Substitutions in a minibinder against a SocA family protein

The target was a SocA family protein from Weeksellaceae, possibly a single domain of it.

Target sequence: MKADKLLLTKYILYKFSVWYEESYGNSESNDLSVLKSLKLIFLLATVNSDKPNENLLDIGFKFVAMPYGPVETEIYDSYREKTITDIIDTNGINSSFLKSINYDEVLSHLSGEKKIIDNSLSILKSKNYYLILKSASYLVDLTHMFNSWKQNYKKALILGKYSFDIPNDDIKKDILYYSL

Starting binder sequence: MDPVTDEEEAALADARFRDFVAAQPSPATLRRKIRAHLAEMPELPDSPYARRLRERLQARLDELEAQ

Predicted starting complex, target first:
């Protein structure tokens, strides 16, 4: 994974851990598994996807349609290759490590991208504040409602493949906020 | 992008159901997971996918609870 994208990924996962804590009041543990975190990243990427340069798709987040919903390709590959185990592994996200990072400092050269993340998260929270509390299984089915996933996973099934790329334009054409 | 038909949505729900069941290590775990998932599903958008998946999960739960 490219260095700047890794920093942005750390920030997103950190913000999910803070959002979970706000909702449950528990700073010691959460249920932010790999699967749940990947679904939340997709849902975050759908925010303002139709507004140029105001969304995660336009700052380098790219998805594939897999059986358990849309998956960000570089994050998933890095997880499988175990090159990001300090922030996410089979036990979920490492909230303690993510909270230890000074994001104002490490993202100082990515202030535009950080602002996009902050705005997208604010909008997602305003549409469904309790989304962070949903199970991974619920989030899988929520992401299965998106035509961008349905169309491209259908192609995977027809071709006998495990996954199929989701063009950004498909996500930008989704009916957004049905259940958000 | 080609429209997804109601039959195609049902096929996607059936694939999801099969994966859901296959992922569980025991009938007891499966029963617990189905109950939890069904409790959350009312918040999902109404769709052919959601209706078919709920139907499949409920039918399997009924079978497991009859044993």
């Amino acid at each position: 994974m490219k260095a700047d994208k890794l920093l942005l990924t750390k920030y997103i996962l950190y913000k999910f851990s803070v959002w979970y804590e706000e909702s449950y009041g528990n700073s010691e543990s959460n249920d932010l598994s790999v699967l749940k975190s990947l679904k939340l990243i997709f849902l975050l990427a759908t925010v303002n996807s139709d507004k140029p340069n105001e969304n995660l798709l336009d700052i380098g987040f790219k998805f594939v349609a897999m059986p358990y919903g849309p998956v960000e390709t570089e994050i998933y590959d890095s997880y499988r290759e175990k090159t990001i185990t300090d922030i996410i592994d089979t036990n979920g996200i490492n909230s303690s490590f993510l909270k230890s990072i000074n994001y104002d400092e490490v993202l100082s050269h990515l202030s535009g991208e950080k602002k996009i993340i902050d705005n997208s998260l604010s909008i997602l929270k305003s549409k469904n504040y309790y989304l962070i509390l949903k199970s991974a299984s619920y989030l899988v089915d929520l992401t299965h409602m998106f035509n961008s996933w349905k169309q491209n996973y259908k192609k995977a099934l027809i071709l006998g493949k495990y996954s199929f790329d989701i063009p950004n334009d498909d996500i930008k054409k989704d009916i957004l906020y049905y259940s958000l | 992008m080609d429209p997804v038909t109601d039959e195609e949505e049902a096929a996607l729900a059936d694939a999801r159901f099969r994966d859901f069941v296959a992922a569980q290590p025991s009938p007891a775990t499966l029963r617990r997971k189905i109950r939890a998932h069904l409790a959350e599903m009312p918040e999902l958008p109404d769709s052919p996918y959601a209706r078919r998946l709920r139907e499949r999960l409920q039918a399997r739960l009924d079978e497991l609870e009859a044993q």

Every structure here was computed, and every statement about binding is a prediction rather than a measurement.

Design 1 was E9D/Y49V. Binder E9, in helix 1, had formed a salt bridge with target K150, while Y49, in helix 3, had hydrogen-bonded to target D141 and H144 and packed against both and M145. The design ranked far lower than the starting sequence, with no reliable pose. Aspartate keeps the charge but shortens the reach, and valine has neither ring nor hydroxyl, so either could have been responsible.

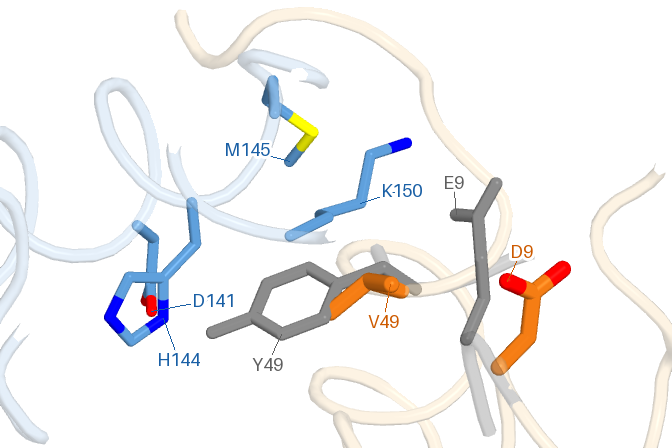
E9D/Y49V laid onto the earlier pose near target D141, H144, M145 and K150, with old side chains gray, new ones orange and target residues blue. Dashes in these pictures mark polar contacts in a single prediction; the discussion ignores those that don't recur across predictions.

Design 2 carried L12M/E43G. In helix 1, L12 had rested against target W149, K150 and Y153. E43, in helix 2, had paired with target K134 and leaned on Y138. This design ranked higher and became the parent sequence. M12 packed against W149 and K154, and the G43 backbone hydrogen-bonded to Y138, although binder M1, D2 and D19 each lost a contact. Flexible methionine may have fitted its site better, or glycine may have let the backbone approach Y138.

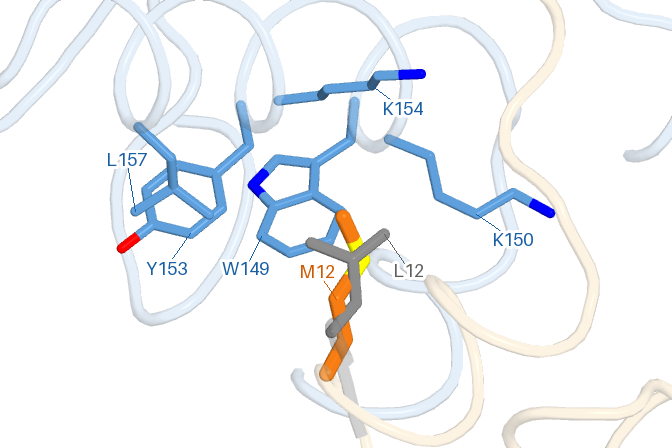
L12M beside target W149, K150, Y153 and K154.

Design 3 combined E8W/E9F/E40H. Binder E8 and E9 had made salt bridges with target K154 and K150, and E40, in helix 2, had hydrogen-bonded to target S135 and packed on Y138. It fell far below the parent sequence and could not be placed with confidence. Exchanging three carboxylates for rings probably sacrificed too much polar pairing.

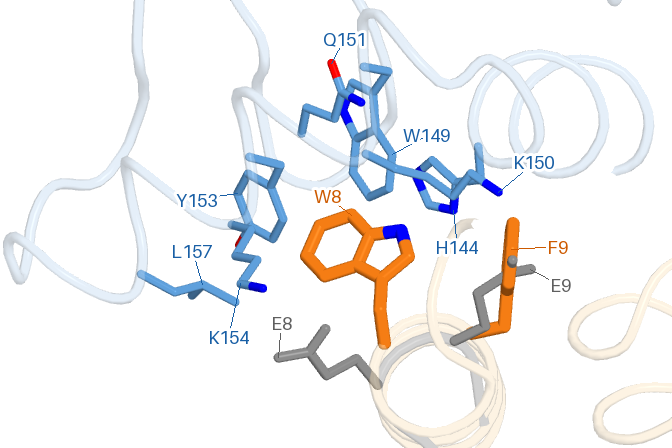
E8W/E9F laid onto the parent pose near target W149, K150 and K154.

Design 4 introduced D2S/D19L/A39V. D2, in the N-terminal loop, had only grazed target K154, and D19, in helix 1, had brushed target Y68. A39, in helix 2, had no lasting target contact. The ranking rose, and all three substitutions were carried forward. The S2 backbone hydrogen-bonded to K154, L19 packed against Y68, and binder M12 gained contact with target K150, while V39 stayed off the interface. Leucine plausibly suited the aromatic ring better than aspartate, though its share was not isolated.

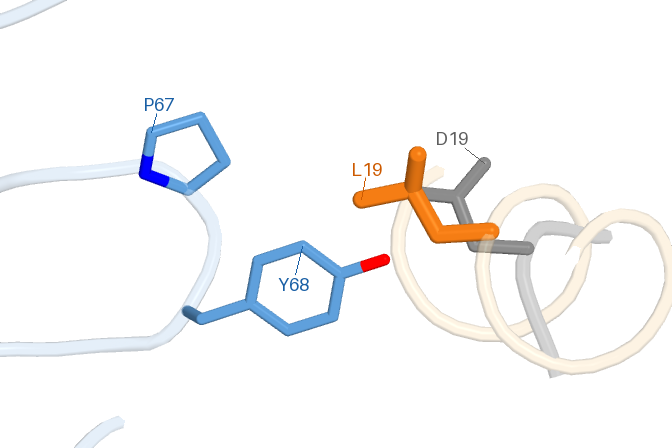
D19L beside target P67 and Y68.

Design 5 was A13G/E55A. Neither A13, in helix 1, nor E55, in helix 3, had consistently touched the target. It ranked higher and became the new parent sequence. G13 and A55 made no steady target contact either, so the interface offered no explanation.

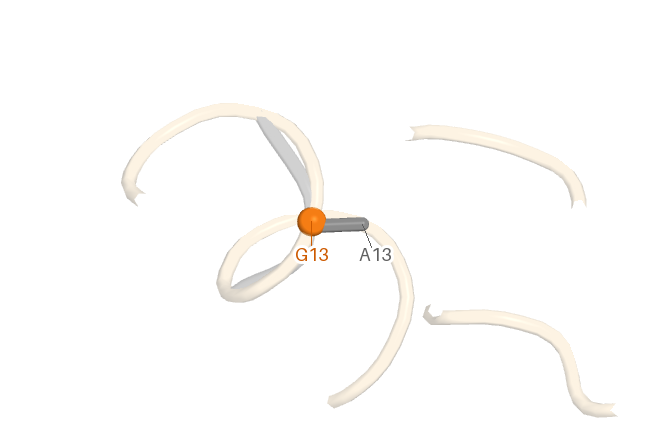
A13G, with no target residue close enough to be drawn.

Design 6 carried R16A/F20E, both in helix 1. R16 had formed a salt bridge with target D141, hydrogen-bonded to the side chain and backbone of S137, and packed on V140. F20 had just reached S137. The design ranked far lower, and the binder adopted a different pose. A16 now touched target L35, while E20 hydrogen-bonded to the target A136 backbone and lay against S135 and the like-charged D31. Losing the arginine's network probably helped dislodge the binder, and the new acid may have contributed.

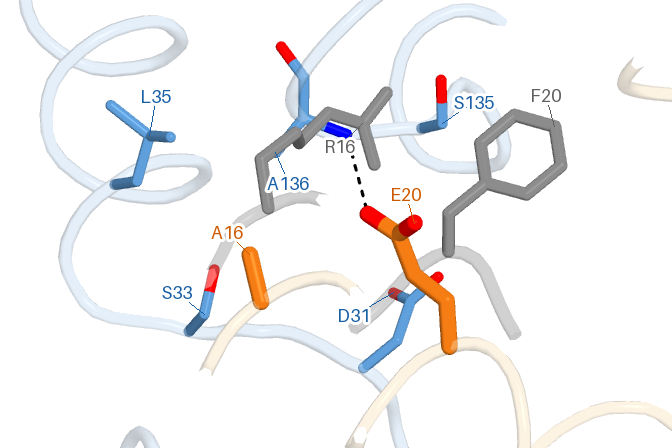
R16A/F20E near target D31, L35, S135 and A136, with the old binder laid onto the new pose.

In design 7, the substitutions were L19F/A23S. Binder L19 had packed against target Y68, which A23, a helical turn away, had touched only lightly. This pair ranked lower than the parent sequence. F19 still packed on Y68, but S23 had no steady contact. The rigid ring may have fitted less well, or serine, a weaker helix former than alanine, may have loosened helix 1.

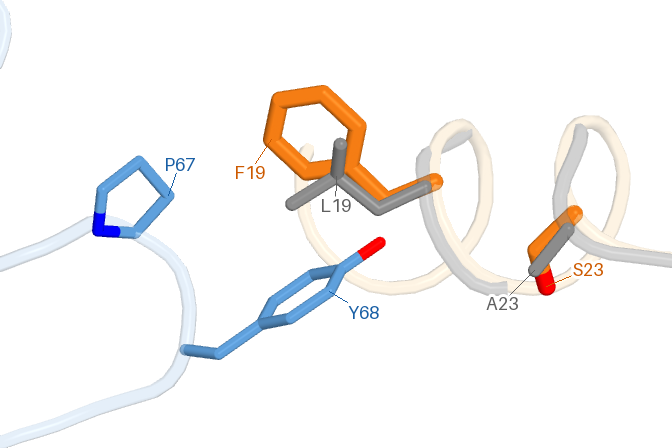
L19F/A23S beside target P67 and Y68.

Design 8 was P45F/Y49T. P45, in the loop after helix 2, had lain against target L142 and M145, near where binder Y49 engaged D141, H144 and M145. A large drop in rank followed, and no dependable pose emerged. Threonine has a hydroxyl but lacks tyrosine's reach, and replacing proline may also have relaxed the loop.

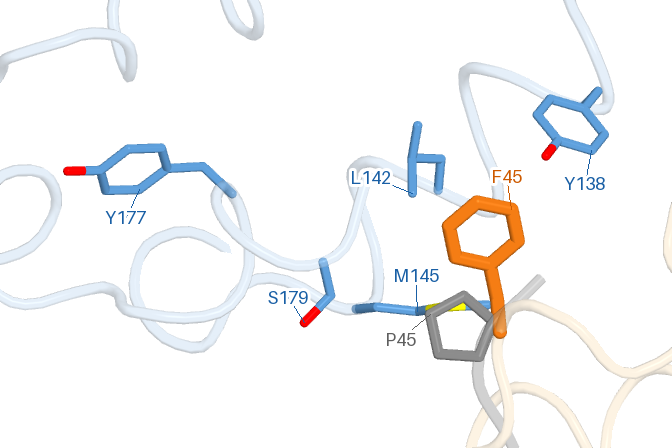
P45F near target Y138, L142, M145 and Y177.

Design 9 paired M1F/E40F. The N-terminal M1 had packed on target K155 and I158, and E40 had hydrogen-bonded to both the backbone and side chain of target S135. It ranked far lower. F1 kept the methionine's partners, and binder S2 gained a hydrogen bond to target K154. F40 still packed on target Y138 but could not bond to S135, which made position 40 the likelier cause.

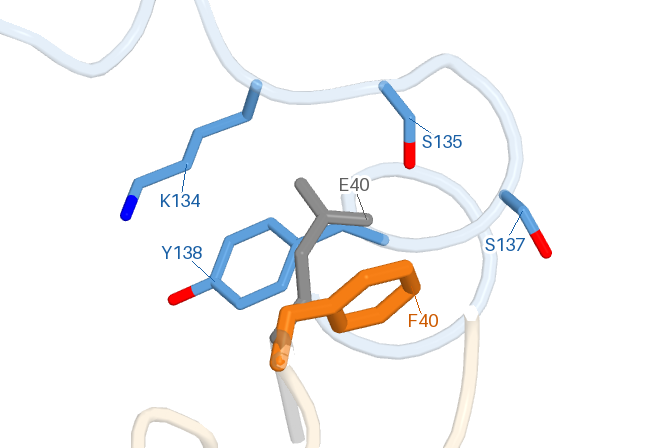
E40F beside target K134, S135, S137 and Y138.

Design 10 carried E8D/P45L. Binder E8 had paired with target K154, and P45 had covered target L142 and M145. The result ranked below the parent sequence. D8 preserved the salt bridge, but L45 packed on target Y177 instead, and binder H37 lost its hydrogen bond to target S137. Proline may have been holding the loop and neighboring helix in position, although a cost from the shorter acid could not be excluded.

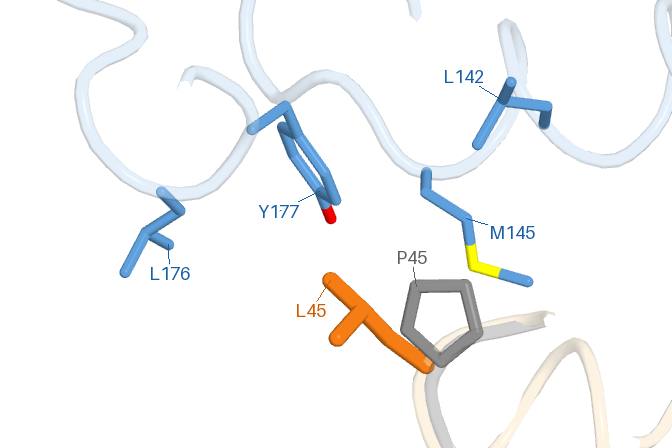
P45L near target L142, M145 and Y177.

Design 11 was R16Y/L44E. Binder R16 had engaged target S137, V140 and D141, while L44, in the loop after helix 2, had nestled among target Y138, D141, L142 and M145. The design ranked far lower and yielded no trustworthy pose. Tyrosine cannot replace the salt bridge, and glutamate would bring negative charge into a largely hydrophobic patch beside D141. Either could have disrupted the interface.

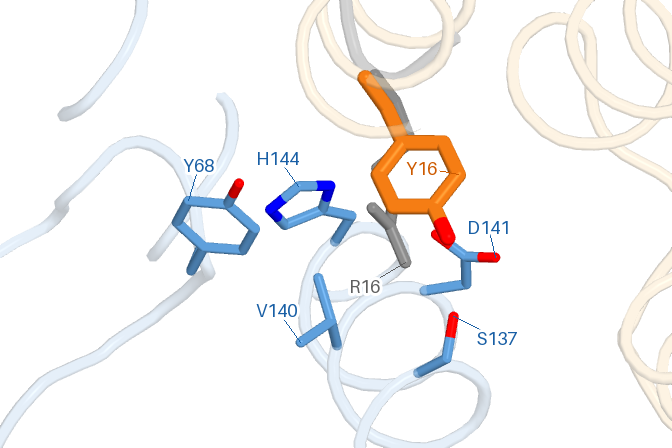
R16Y laid onto the parent pose near target S137, V140 and D141.

Design 12, M12L/L19D/G43E, restored three starting residues. M12 had packed on target W149, K150 and K154, L19 had packed on Y68, and the G43 backbone had bonded to Y138. It ranked lower. L12 touched W149 and Y153 but neither lysine, D19 still met Y68, and E43 regained its salt bridge with target K134 and its packing on Y138. At least one of the three parent residues therefore seemed useful, and the recovered salt bridge was not enough to compensate.

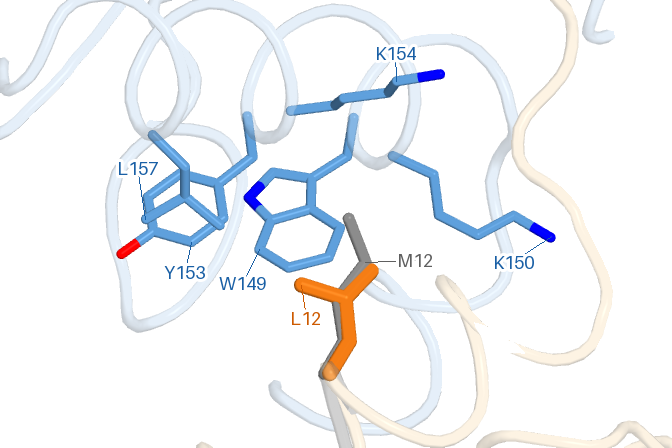
M12L beside target W149, K150, Y153 and K154.

Design 13 combined F20M/E40Q/Y49H. Binder F20 had skimmed target S137, E40 had bonded to S135, and Y49 had bonded to D141 and H144. The ranking fell steeply, and the binder's placement was uncertain. Glutamine and histidine can both hydrogen-bond, but the former lacks glutamate's charge and the latter is shorter than tyrosine, so polarity alone may not have sufficed.

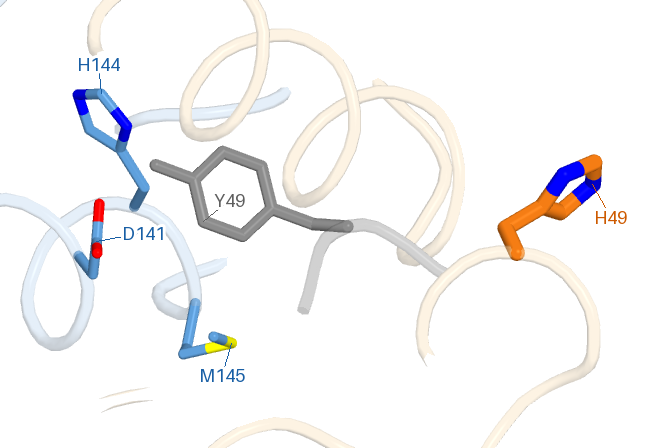
Y49H laid onto the parent pose near target D141, H144 and M145.

Design 14 was E8D/A50W. Binder E8 had formed its salt bridge with target K154, and A50, in helix 3, had made only glancing contact with target M145. This design ranked far lower. D8 again kept the bridge, while W50 hardly touched M145 despite its size. Binder P45 gained contact with target L180, and binder L44 lost M145. The bulky ring may have shifted the loop, though D8 was never tested alone.

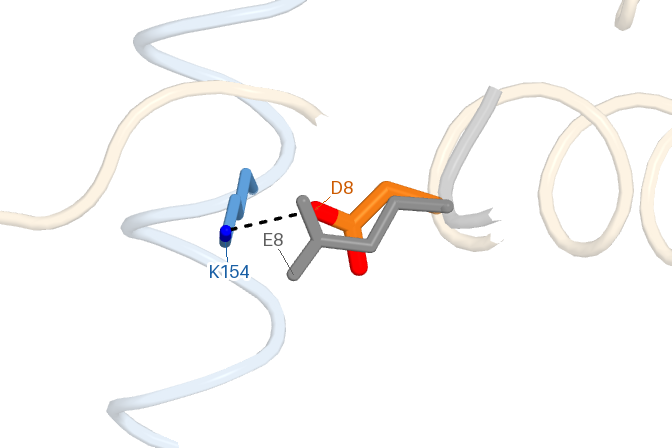
E8D beside target K154.

Design 15 carried M12A/L19K. Binder M12 had lain against target W149, K150 and K154, and L19 against target Y68. It finished far below the parent sequence, without a convincing pose. Alanine would leave much of the W149 site unfilled, and lysine would add charge beside Y68, so helix 1 may have lost support at two points.

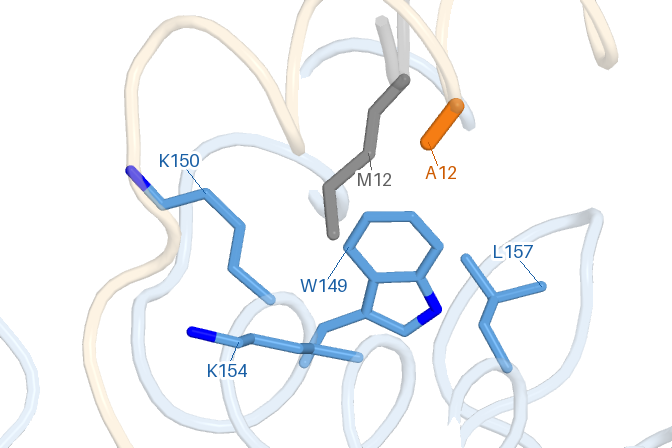
M12A laid onto the parent pose near target W149, K150 and K154.

Design 16 was E9N/Y49W. Binder E9 had paired with target K150, and Y49 had packed against target D141, H144 and M145, bonding to the first two. It ranked far lower, and no pose was well supported. Asparagine cannot form a salt bridge, and tryptophan, although aromatic, is bulkier than tyrosine and lacks its hydroxyl. Their effects could not be separated.

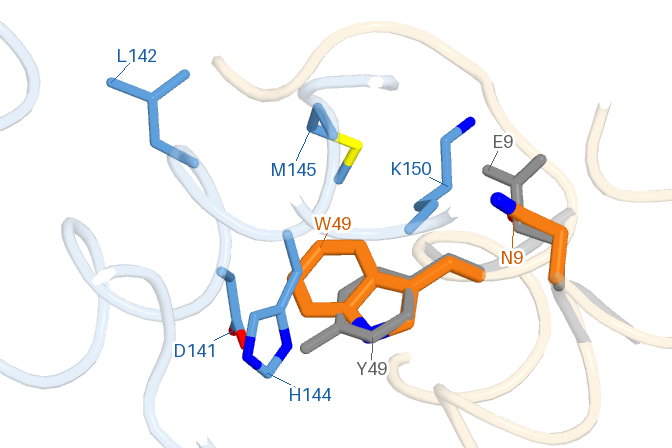
E9N/Y49W laid onto the parent pose near target D141, H144, M145 and K150.

Design 17 carried E9Q/L53M. Binder E9 had bridged to target K150, while L53, in helix 3, had only brushed target D141. The design ranked far lower and gave no reliable complex. Glutamine keeps glutamate's length without its charge, which pointed to the lost salt bridge, though M53 might also have disturbed the binder's own packing.

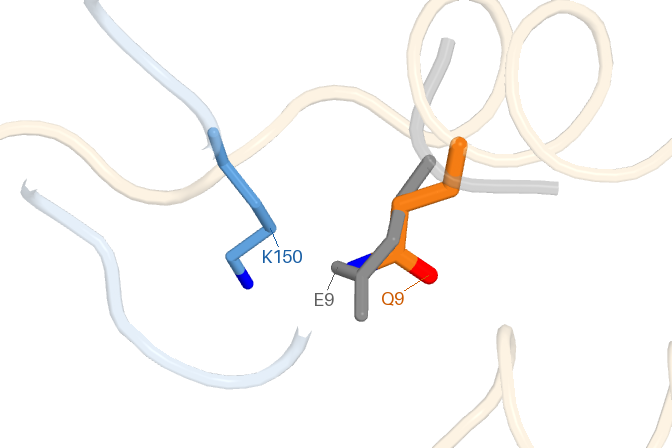
E9Q laid onto the parent pose near target K150.

The best overall was design 5, which carried D2S/L12M/A13G/D19L/A39V/E43G/E55A. It ranked far higher than the starting sequence, and its interface was predicted with confidence.

Final binder sequence: MSPVTDEEEAAMGDARFRLFVAAQPSPATLRRKIRAHLVEMPGLPDSPYARRLRARLQARLDELEAQ

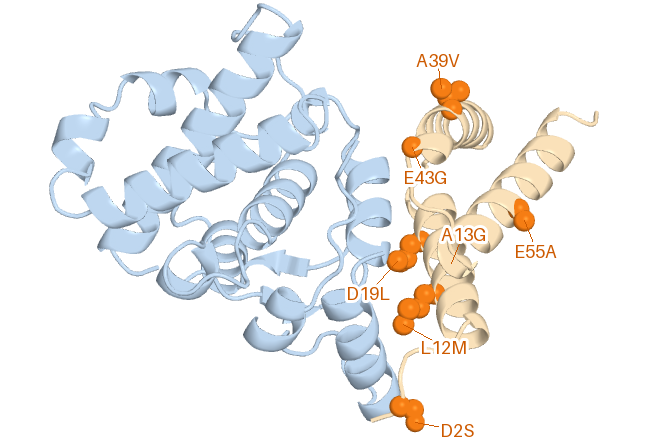
The whole final complex, with the target pale blue, the binder pale orange and side chains that differ from the start shown as orange spheres.

The predictions favored a binder that surrounded target S137 and D141 with polar partners: arginine at binder position 16, histidine at 37, and tyrosine at 49, which also reached target H144 and M145. Alongside these, they favored glutamate at 40 for target S135, and glutamates at 8 and 9 for target K154 and K150. Every design that replaced binder E9, R16, E40 or Y49 ranked far lower, although each also carried other substitutions, and H37 was never varied.

Around this polar network, the predictions favored moderately sized nonpolar side chains. Binder L44 and P45 covered target L142 and M145, M12 lay against W149, and L19 met Y68. Small residues at binder positions 2 and 43 went with backbone hydrogen bonds to target K154 and Y138. The substitutions to avoid, on this computed evidence, were those that shortened or neutralized the charged anchors, replaced Y49 even with another ring, put charge at the hydrophobic contacts, or added bulk at positions 45 and 50.